# Interface mutations in a nanobody designed against a DUF1842 protein

The starting design was a nanobody modelled against a DUF1842 domain-containing protein from Planctomycetia, across several strands and their adjoining loops.

Target: MIKDLEKLLTGAKMTGQFTVTGKADKPPAKEEYTITLAQKIPEGDLWLIKANIKYGNTDKTFPIPLEIKWAGDTPVITLTNLSIPGLGTFSSRVVIYEGRYAGTWQHDKVGGHLFGTIERAEDSKKEEKK

Starting design: QVQLQESGGGLVQPGGSLTLSCAASGYTYRIVWMGWFRQAPGKENEGVAAIFALTGSTTYADSVKGRFTISRDNAKDTVYLRMNSLKPEDTAIYYCASLNYLSSSPGFKDYWGQGTQVTVSS

A model of the two together, with the target as the first chain:
């Protein structure tokens, strides 16, 4: 259900690892993303995902337009050669199921796999509330 | 359909400034971003800058950060690229582009202008 997915992803922390194809001698690198907003846009399968990216002292929230397709009840994040001037060209397929994600990433000529877990905003908010 | 019309190109001395504009017409709602690419002779097309329609967020190629500024008219149909401190390396054909999402045939589709020449030479 679209509303359930918006609720799952909005405020979620994605924690996991990624690989780089052709770098077999390196262990998977850690990744962490916070999704500040996940919103279905009325047209087709279009979504807007705002992801907070923390790298060094930089704390930026970046809007990502993408499609989410459905394999039955299972959402699949879908990007195919999405070009953004200044950032490059992106492709990805990411399955989300039962609090986990797994898929592929491509940025220009570099790509690999990614996988991890999803911490819901509800769980984080419970820890902060008194 | 989206039609893009660039203007503002020309010849300028090194260190000079130019402002490019791009007017979008036709079916202009559902724009995801509008932006600029450039292509110099013998080089691949390079993304320069973009502005996102829904958020106003901007992106820039590293080669132009601090020198170029993209902005959007409040009417949402025209974007500008202000280019300062121009270098000979900025010489290229500059193309306005937009990424749109089509509701009638779901998917992303890019639209391109005809290009405008920018030449930085003494």
């Amino acid at each position: 259900m679209i509303k359930d997915l918006e609720k799952l992803l909005t405020g979620a922390k994605m924690t996991g690892q990624f690989t780089v194809t052709g770098k077999a001698d390196k262990p998977p690198a850690k990744e962490e993303y916070t999704i500040t907003l996940a919103q279905k846009i009325p047209e087709g399968d279009l979504w807007l995902i705002k992801a907070n990216i923390k790298y060094g002292n930089t704390d930026k929230t970046f809007p990502i337009p993408l499609e989410i397709k459905w394999a039955g009840d299972t959402p699949v994040i879908t990007l195919t050669n999405l070009s953004i001037p200044g950032l490059g060209t992106f492709s990805s397929r990411v399955v989300i199921y039962e609090g986990r994600y797994a898929g592929t990433w491509q940025h220009d000529k570099v790509g690999g796999h990614l996988f991890g877990t999803i911490e819901r905003a509800e769980d984080s908010k419970k820890e902060e509330k008194k | 359909q989206v039609q893009l019309q660039e203007s503002g190109g020309g010849l300028v001395q090194p260190g000079g400034s130019l402002t490019l504009s791009c007017a979008a017409s036709g079916y202009t709602y559902r724009i995801v971003w509008m932006g600029w690419f450039r292509q110099a002779p013998g080089k691949e097309n390079e993304g320069v800058a973009a502005i996102f329609a829904l958020t106003g967020s901007t992106t820039y190629a590293d080669s132009v950060k601090g020198r170029f500024t993209i902005s959007r008219d409040n009417a949402k149909d025209t974007v500008y690229l202000r280019m300062n401190s121009l270098k000979p390396e900025d010489t290229a054909i500059y193309y306005c582009a937009s990424l749109n999402y089509l509701s009638s045939s779901p998917g992303f589709k890019d639209y391109w202008g005809q290009g405008t020449q920018v030449t930085v030479s003494s």

Numbering is sequential along each chain rather than by an antibody scheme. The binder's CDR1 reached target Glu43, Pro65, Ser83 and Pro85, CDR2 covered the region around Phe62 and Pro63, and CDR3 lay against Glu43, Leu46, Glu67 and Leu82.

All structures were computer models, and all effects on binding were predicted from them rather than measured. Each variant was built on and compared with the reference, the best design up to that point. Mutated residues always belong to the binder.

## Glutamate in place of Asp110

Asp110, in CDR3, had no steady target contact. With glutamate there, the design was predicted to bind better and became the reference. The longer side chain only grazed target Ser83, too little to explain the gain.

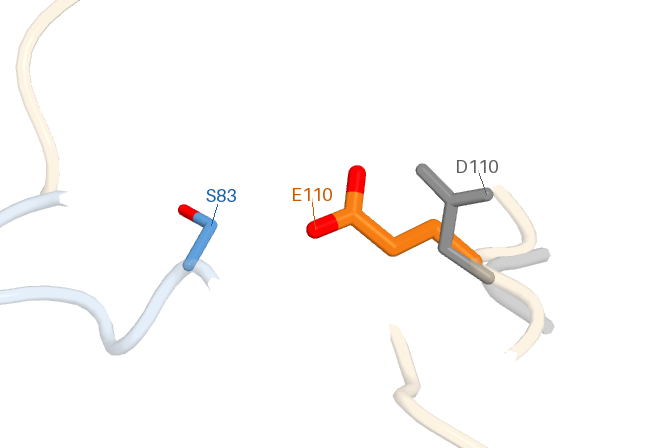
Glutamate in place of Asp110 near target Ser83, with the old side chain gray, the new one orange and target residues blue. Here and below, any dashes link polar atoms that lie close in one sampled model; a bond that most other predictions lack is treated as absent in the text.

## Asparagine in place of Tyr101

Tyr101, in CDR3, packed against target Glu43, Gly44, Leu46 and Glu67, and hydrogen-bonded to Glu67 and the Asp45 backbone. The asparagine variant was expected to be a far weaker binder. Only the Leu46 contact survived, suggesting that a short amide could not span this site.

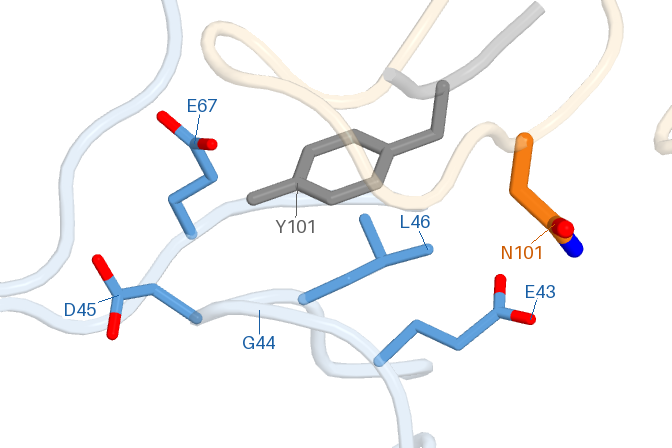
Asparagine in place of Tyr101, with target Glu43, Asp45, Leu46 and Glu67.

## Tyrosine in place of Phe52

Phe52, in CDR2, rested on target Pro63, Pro65 and Ile84. Tyrosine was predicted to make binding much worse. It gained Leu48 and a hydrogen bond to the Pro63 backbone but lost Ile84. The hydroxyl probably fitted poorly on this nonpolar surface.

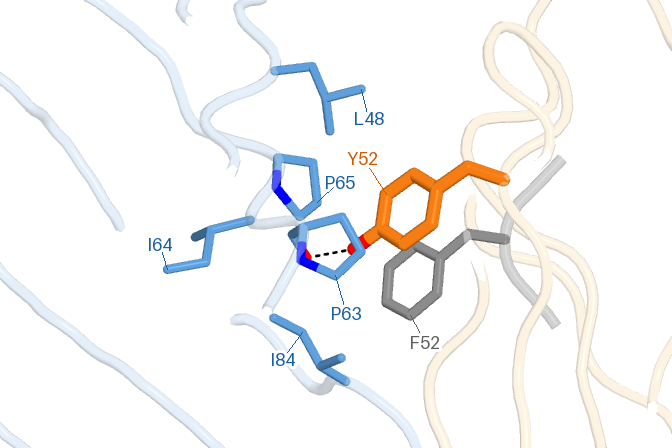
Tyrosine in place of Phe52, with target Leu48, Pro63, Pro65 and Ile84.

## Phenylalanine in place of Tyr29, isoleucine in place of Leu99, leucine in place of Phe108

Tyr29 hydrogen-bonded to target Glu43, Leu99 touched Leu82, and Phe108 packed against Leu46, Pro65, Leu66 and Leu82. The combination was predicted to bind far worse. The pose shifted: Phe29 lost Glu43, Ile99 moved to Pro65, and Leu108 kept only Leu46 and Leu66. No single mutation could be blamed.

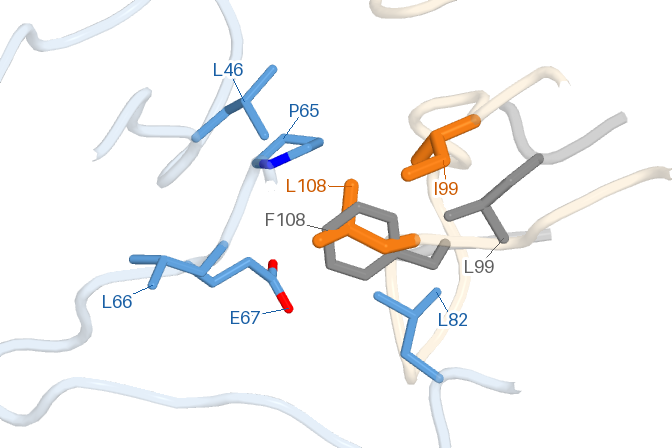
Leucine in place of Phe108 and isoleucine in place of Leu99, with target Leu46, Pro65, Leu66 and Leu82.

## Leucine in place of Phe52

Leucine was next tried where Phe52 met target Pro63, Pro65 and Ile84. This variant was predicted to bind about as well, and the reference stayed. Leu52 settled against Leu48, Phe62 and Pro63, so nonpolar bulk apparently sufficed without a ring.

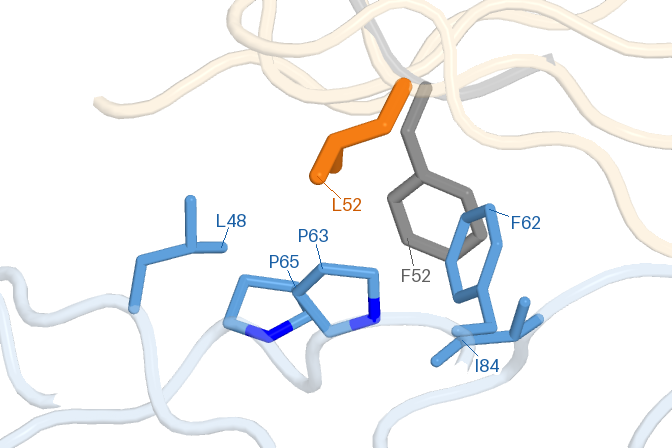
Leucine in place of Phe52, with target Leu48, Phe62, Pro63, Pro65 and Ile84.

## Threonine in place of Ser57

Ser57, in CDR2, lay against target Pro63. Threonine left predicted binding essentially unchanged and was not kept. It touched the same proline, and its extra methyl group found no new partner.

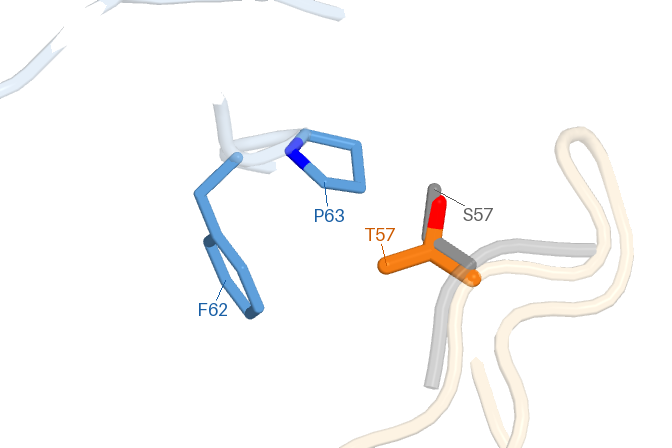
Threonine in place of Ser57, with target Phe62 and Pro63.

## Glutamate in place of Leu54, tyrosine in place of Asn100, glutamine in place of Glu110

Leu54 packed against target Ile41 and Leu48, Asn100 had no steady contact, and Glu110 grazed Ser83. A weaker binder was expected from these mutations together. Glu54 traded its nonpolar contacts for a salt bridge with target Lys50, while Tyr100 and Gln110 added nothing. That trade may have been unfavorable, but it was not tested alone.

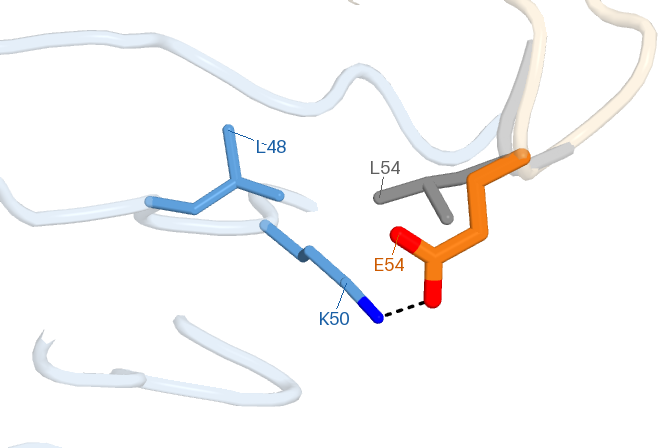
Glutamate in place of Leu54 near target Leu48 and Lys50, with the old binder laid onto the new pose.

## Methionine in place of Phe108

Phe108, in CDR3, covered target Leu46, Pro65, Leu66 and Leu82. The methionine variant was predicted to bind worse. It touched only Pro65, probably because a slender, flexible chain covered less of this hydrophobic patch than a broad ring.

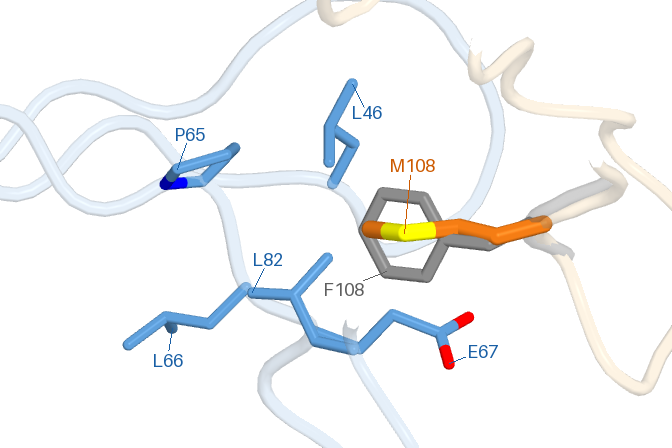
Methionine in place of Phe108, with target Leu46, Pro65, Leu66 and Leu82.

## Arginine in place of Tyr29, glycine in place of Ser103, leucine in place of Phe108

Tyr29 and Ser103 both contacted target Glu43, and Phe108 filled the patch between Leu46 and Leu82. This variant was expected to be a weaker binder. Arg29 had no steady partner, Gly103 scarcely reached Glu43, and Leu108 retained only Leu46. Any of these losses could have contributed.

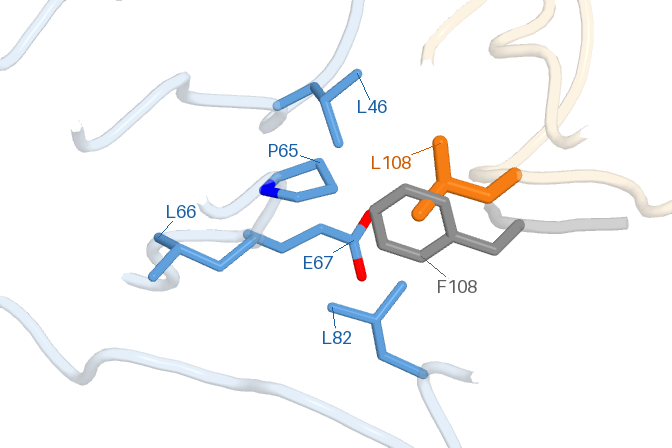
Leucine in place of Phe108, with target Leu46, Pro65, Leu66 and Leu82.

## Arginine in place of Tyr101

Tyr101 bridged the target's Glu43 loop and Glu67. With arginine, the design was predicted to bind far worse. No reliable pose emerged, suggesting that a positive charge near these acidic residues was no substitute for the ring and its hydroxyl.

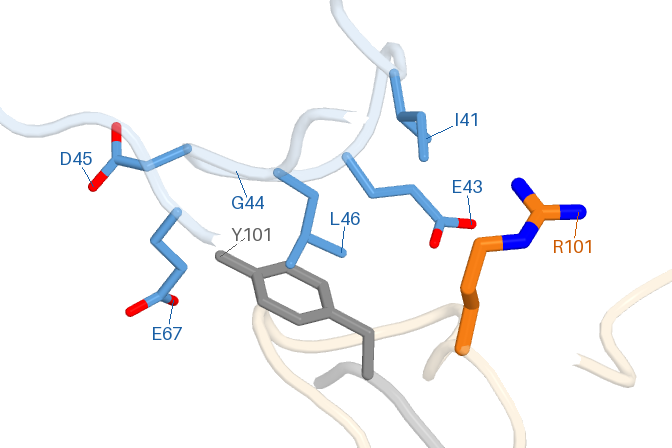
Arginine in place of Tyr101, with target Glu43, Asp45, Leu46 and Glu67.

## Proline in place of Ala50, glycine in place of Phe52, threonine in place of Leu99

Ala50 touched target Pro85, Phe52 lay on Pro63, Pro65 and Ile84, and Leu99 met Leu82. The result was expected to be a much weaker binder, and it could not be placed on the target with confidence. Lost hydrophobic bulk or a backbone distorted by proline were plausible causes, but could not be separated.

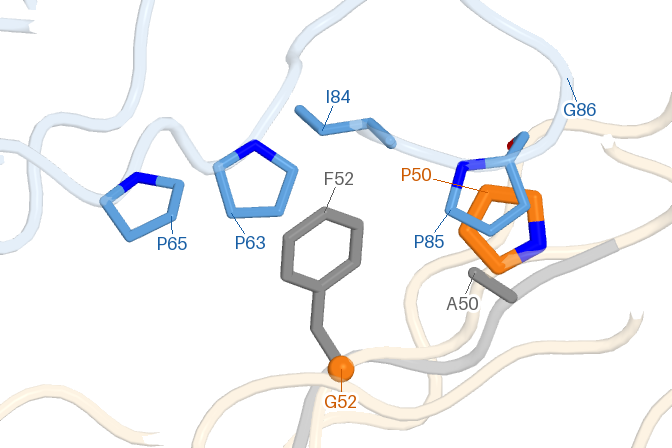
Glycine in place of Phe52 and proline in place of Ala50, laid onto the earlier pose beside target Pro63, Pro65, Ile84 and Pro85.

## Tyrosine in place of Thr59

Thr59, in CDR2, hydrogen-bonded to the backbone of target Pro85 and packed against Leu87. Tyrosine was predicted to make binding worse. It lay on Pro85 and Gly86 and bonded to the Gly86 backbone instead. Binder Phe52 lost target Pro65 and Ile84, so the larger residue may have displaced its neighbors.

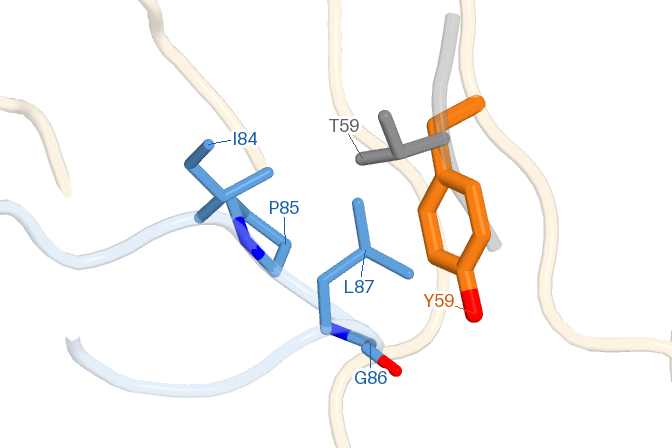
Tyrosine in place of Thr59, with target Ile84, Pro85, Gly86 and Leu87.

## Phenylalanine in place of Ser57

Ser57 touched only target Pro63. The phenylalanine variant was expected to be a stronger binder and became the reference. Its ring packed against both Phe62 and Pro63, probably covering nonpolar surface beyond the reach of serine or threonine. Binder Thr55 also gained contact with Pro63, while Phe52 lost it.

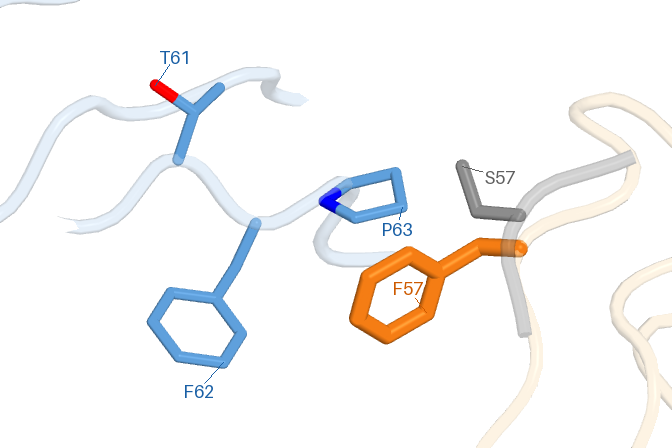
Phenylalanine in place of Ser57, with target Thr61, Phe62 and Pro63.

## Arginine in place of Lys109

Lys109, in CDR3, made no steady contact. The arginine variant was predicted to bind much as before, leaving the reference in place. Arg109 likewise stayed clear of the target and conserved the charge.

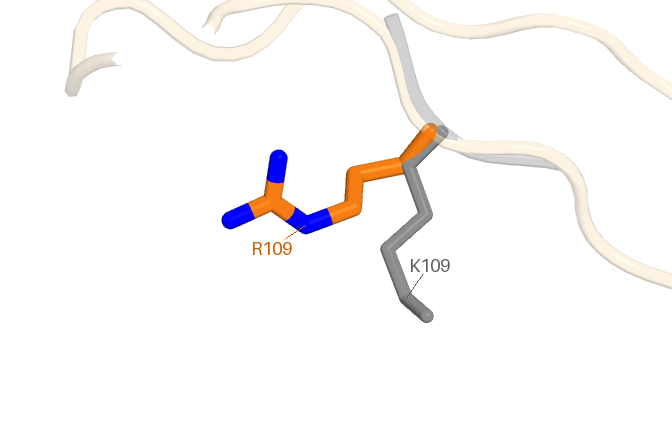
Arginine in place of Lys109, with no target residue close enough to be drawn.

## Arginine in place of Ile31, isoleucine in place of Val32, tyrosine in place of Asn100

Of these residues, only Val32 steadily touched the target, at Pro65. The variant was predicted to bind better, and all three mutations entered the reference. Ile32 stayed on Pro65, Arg31 and Tyr100 had no steady partners, and binder Leu99 eased away from target Leu82. The contacts did not explain the gain, and no mutation could be credited individually.

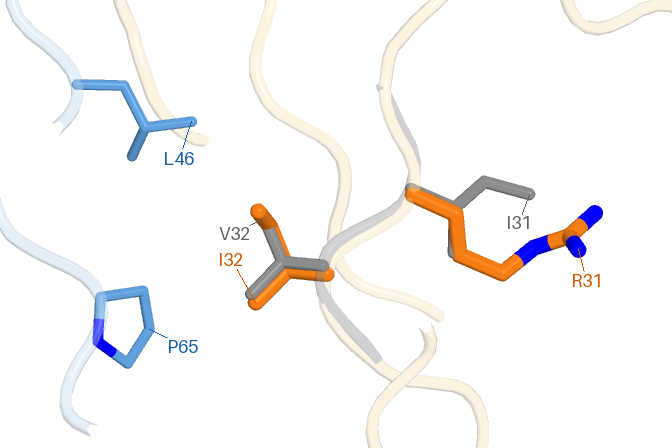
Isoleucine in place of Val32 and arginine in place of Ile31, with target Leu46 and Pro65.

## Phenylalanine in place of Leu99

Leu99 now only brushed target Leu82. With phenylalanine, a far weaker binder was expected. Phe99 packed against Leu82, but binder Phe108 lost that contact, suggesting that the rings competed for space.

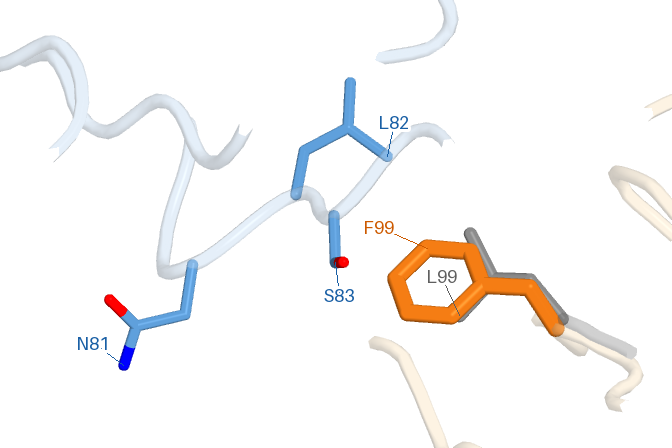
Phenylalanine in place of Leu99, with target Asn81, Leu82 and Ser83.

## The final design and the target's preferences

The best design carried Arg31, Ile32, Phe57, Tyr100 and Glu110. It had a confidently modelled interface and was predicted to bind far better than the starting design.

Final design: QVQLQESGGGLVQPGGSLTLSCAASGYTYRRIWMGWFRQAPGKENEGVAAIFALTGFTTYADSVKGRFTISRDNAKDTVYLRMNSLKPEDTAIYYCASLYYLSSSPGFKEYWGQGTQVTVSS

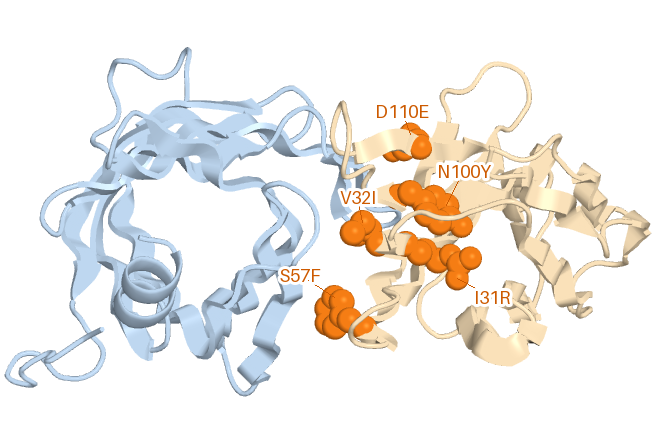
The final complex, with the target pale blue, the binder pale orange and side chains that differ from the start as orange spheres.

The predictions favored hydrophobic coverage of the target's strands, anchored by a few polar contacts. Binder position 101 called for tyrosine, which packed on target Leu46 and bonded to Glu67 and the Asp45 backbone. Phenylalanine was preferred at 108, over target Leu46, Pro65 and Leu82, and at 57, over Phe62 and Pro63. Position 52 accepted nonpolar phenylalanine or leucine, and compact threonine suited 59 beside the target's Pro85 loop. Binder Arg30, salt-bridged to target Glu43, and Trp33, against Ser83 and Pro85, were also part of the final interface but were never varied.

The predictions argued against asparagine or arginine at 101, a slimmer side chain at 108, tyrosine at 52 or 59, and phenylalanine at 99. A new hydrogen bond or salt bridge did not improve predicted binding when existing nonpolar packing was lost with it.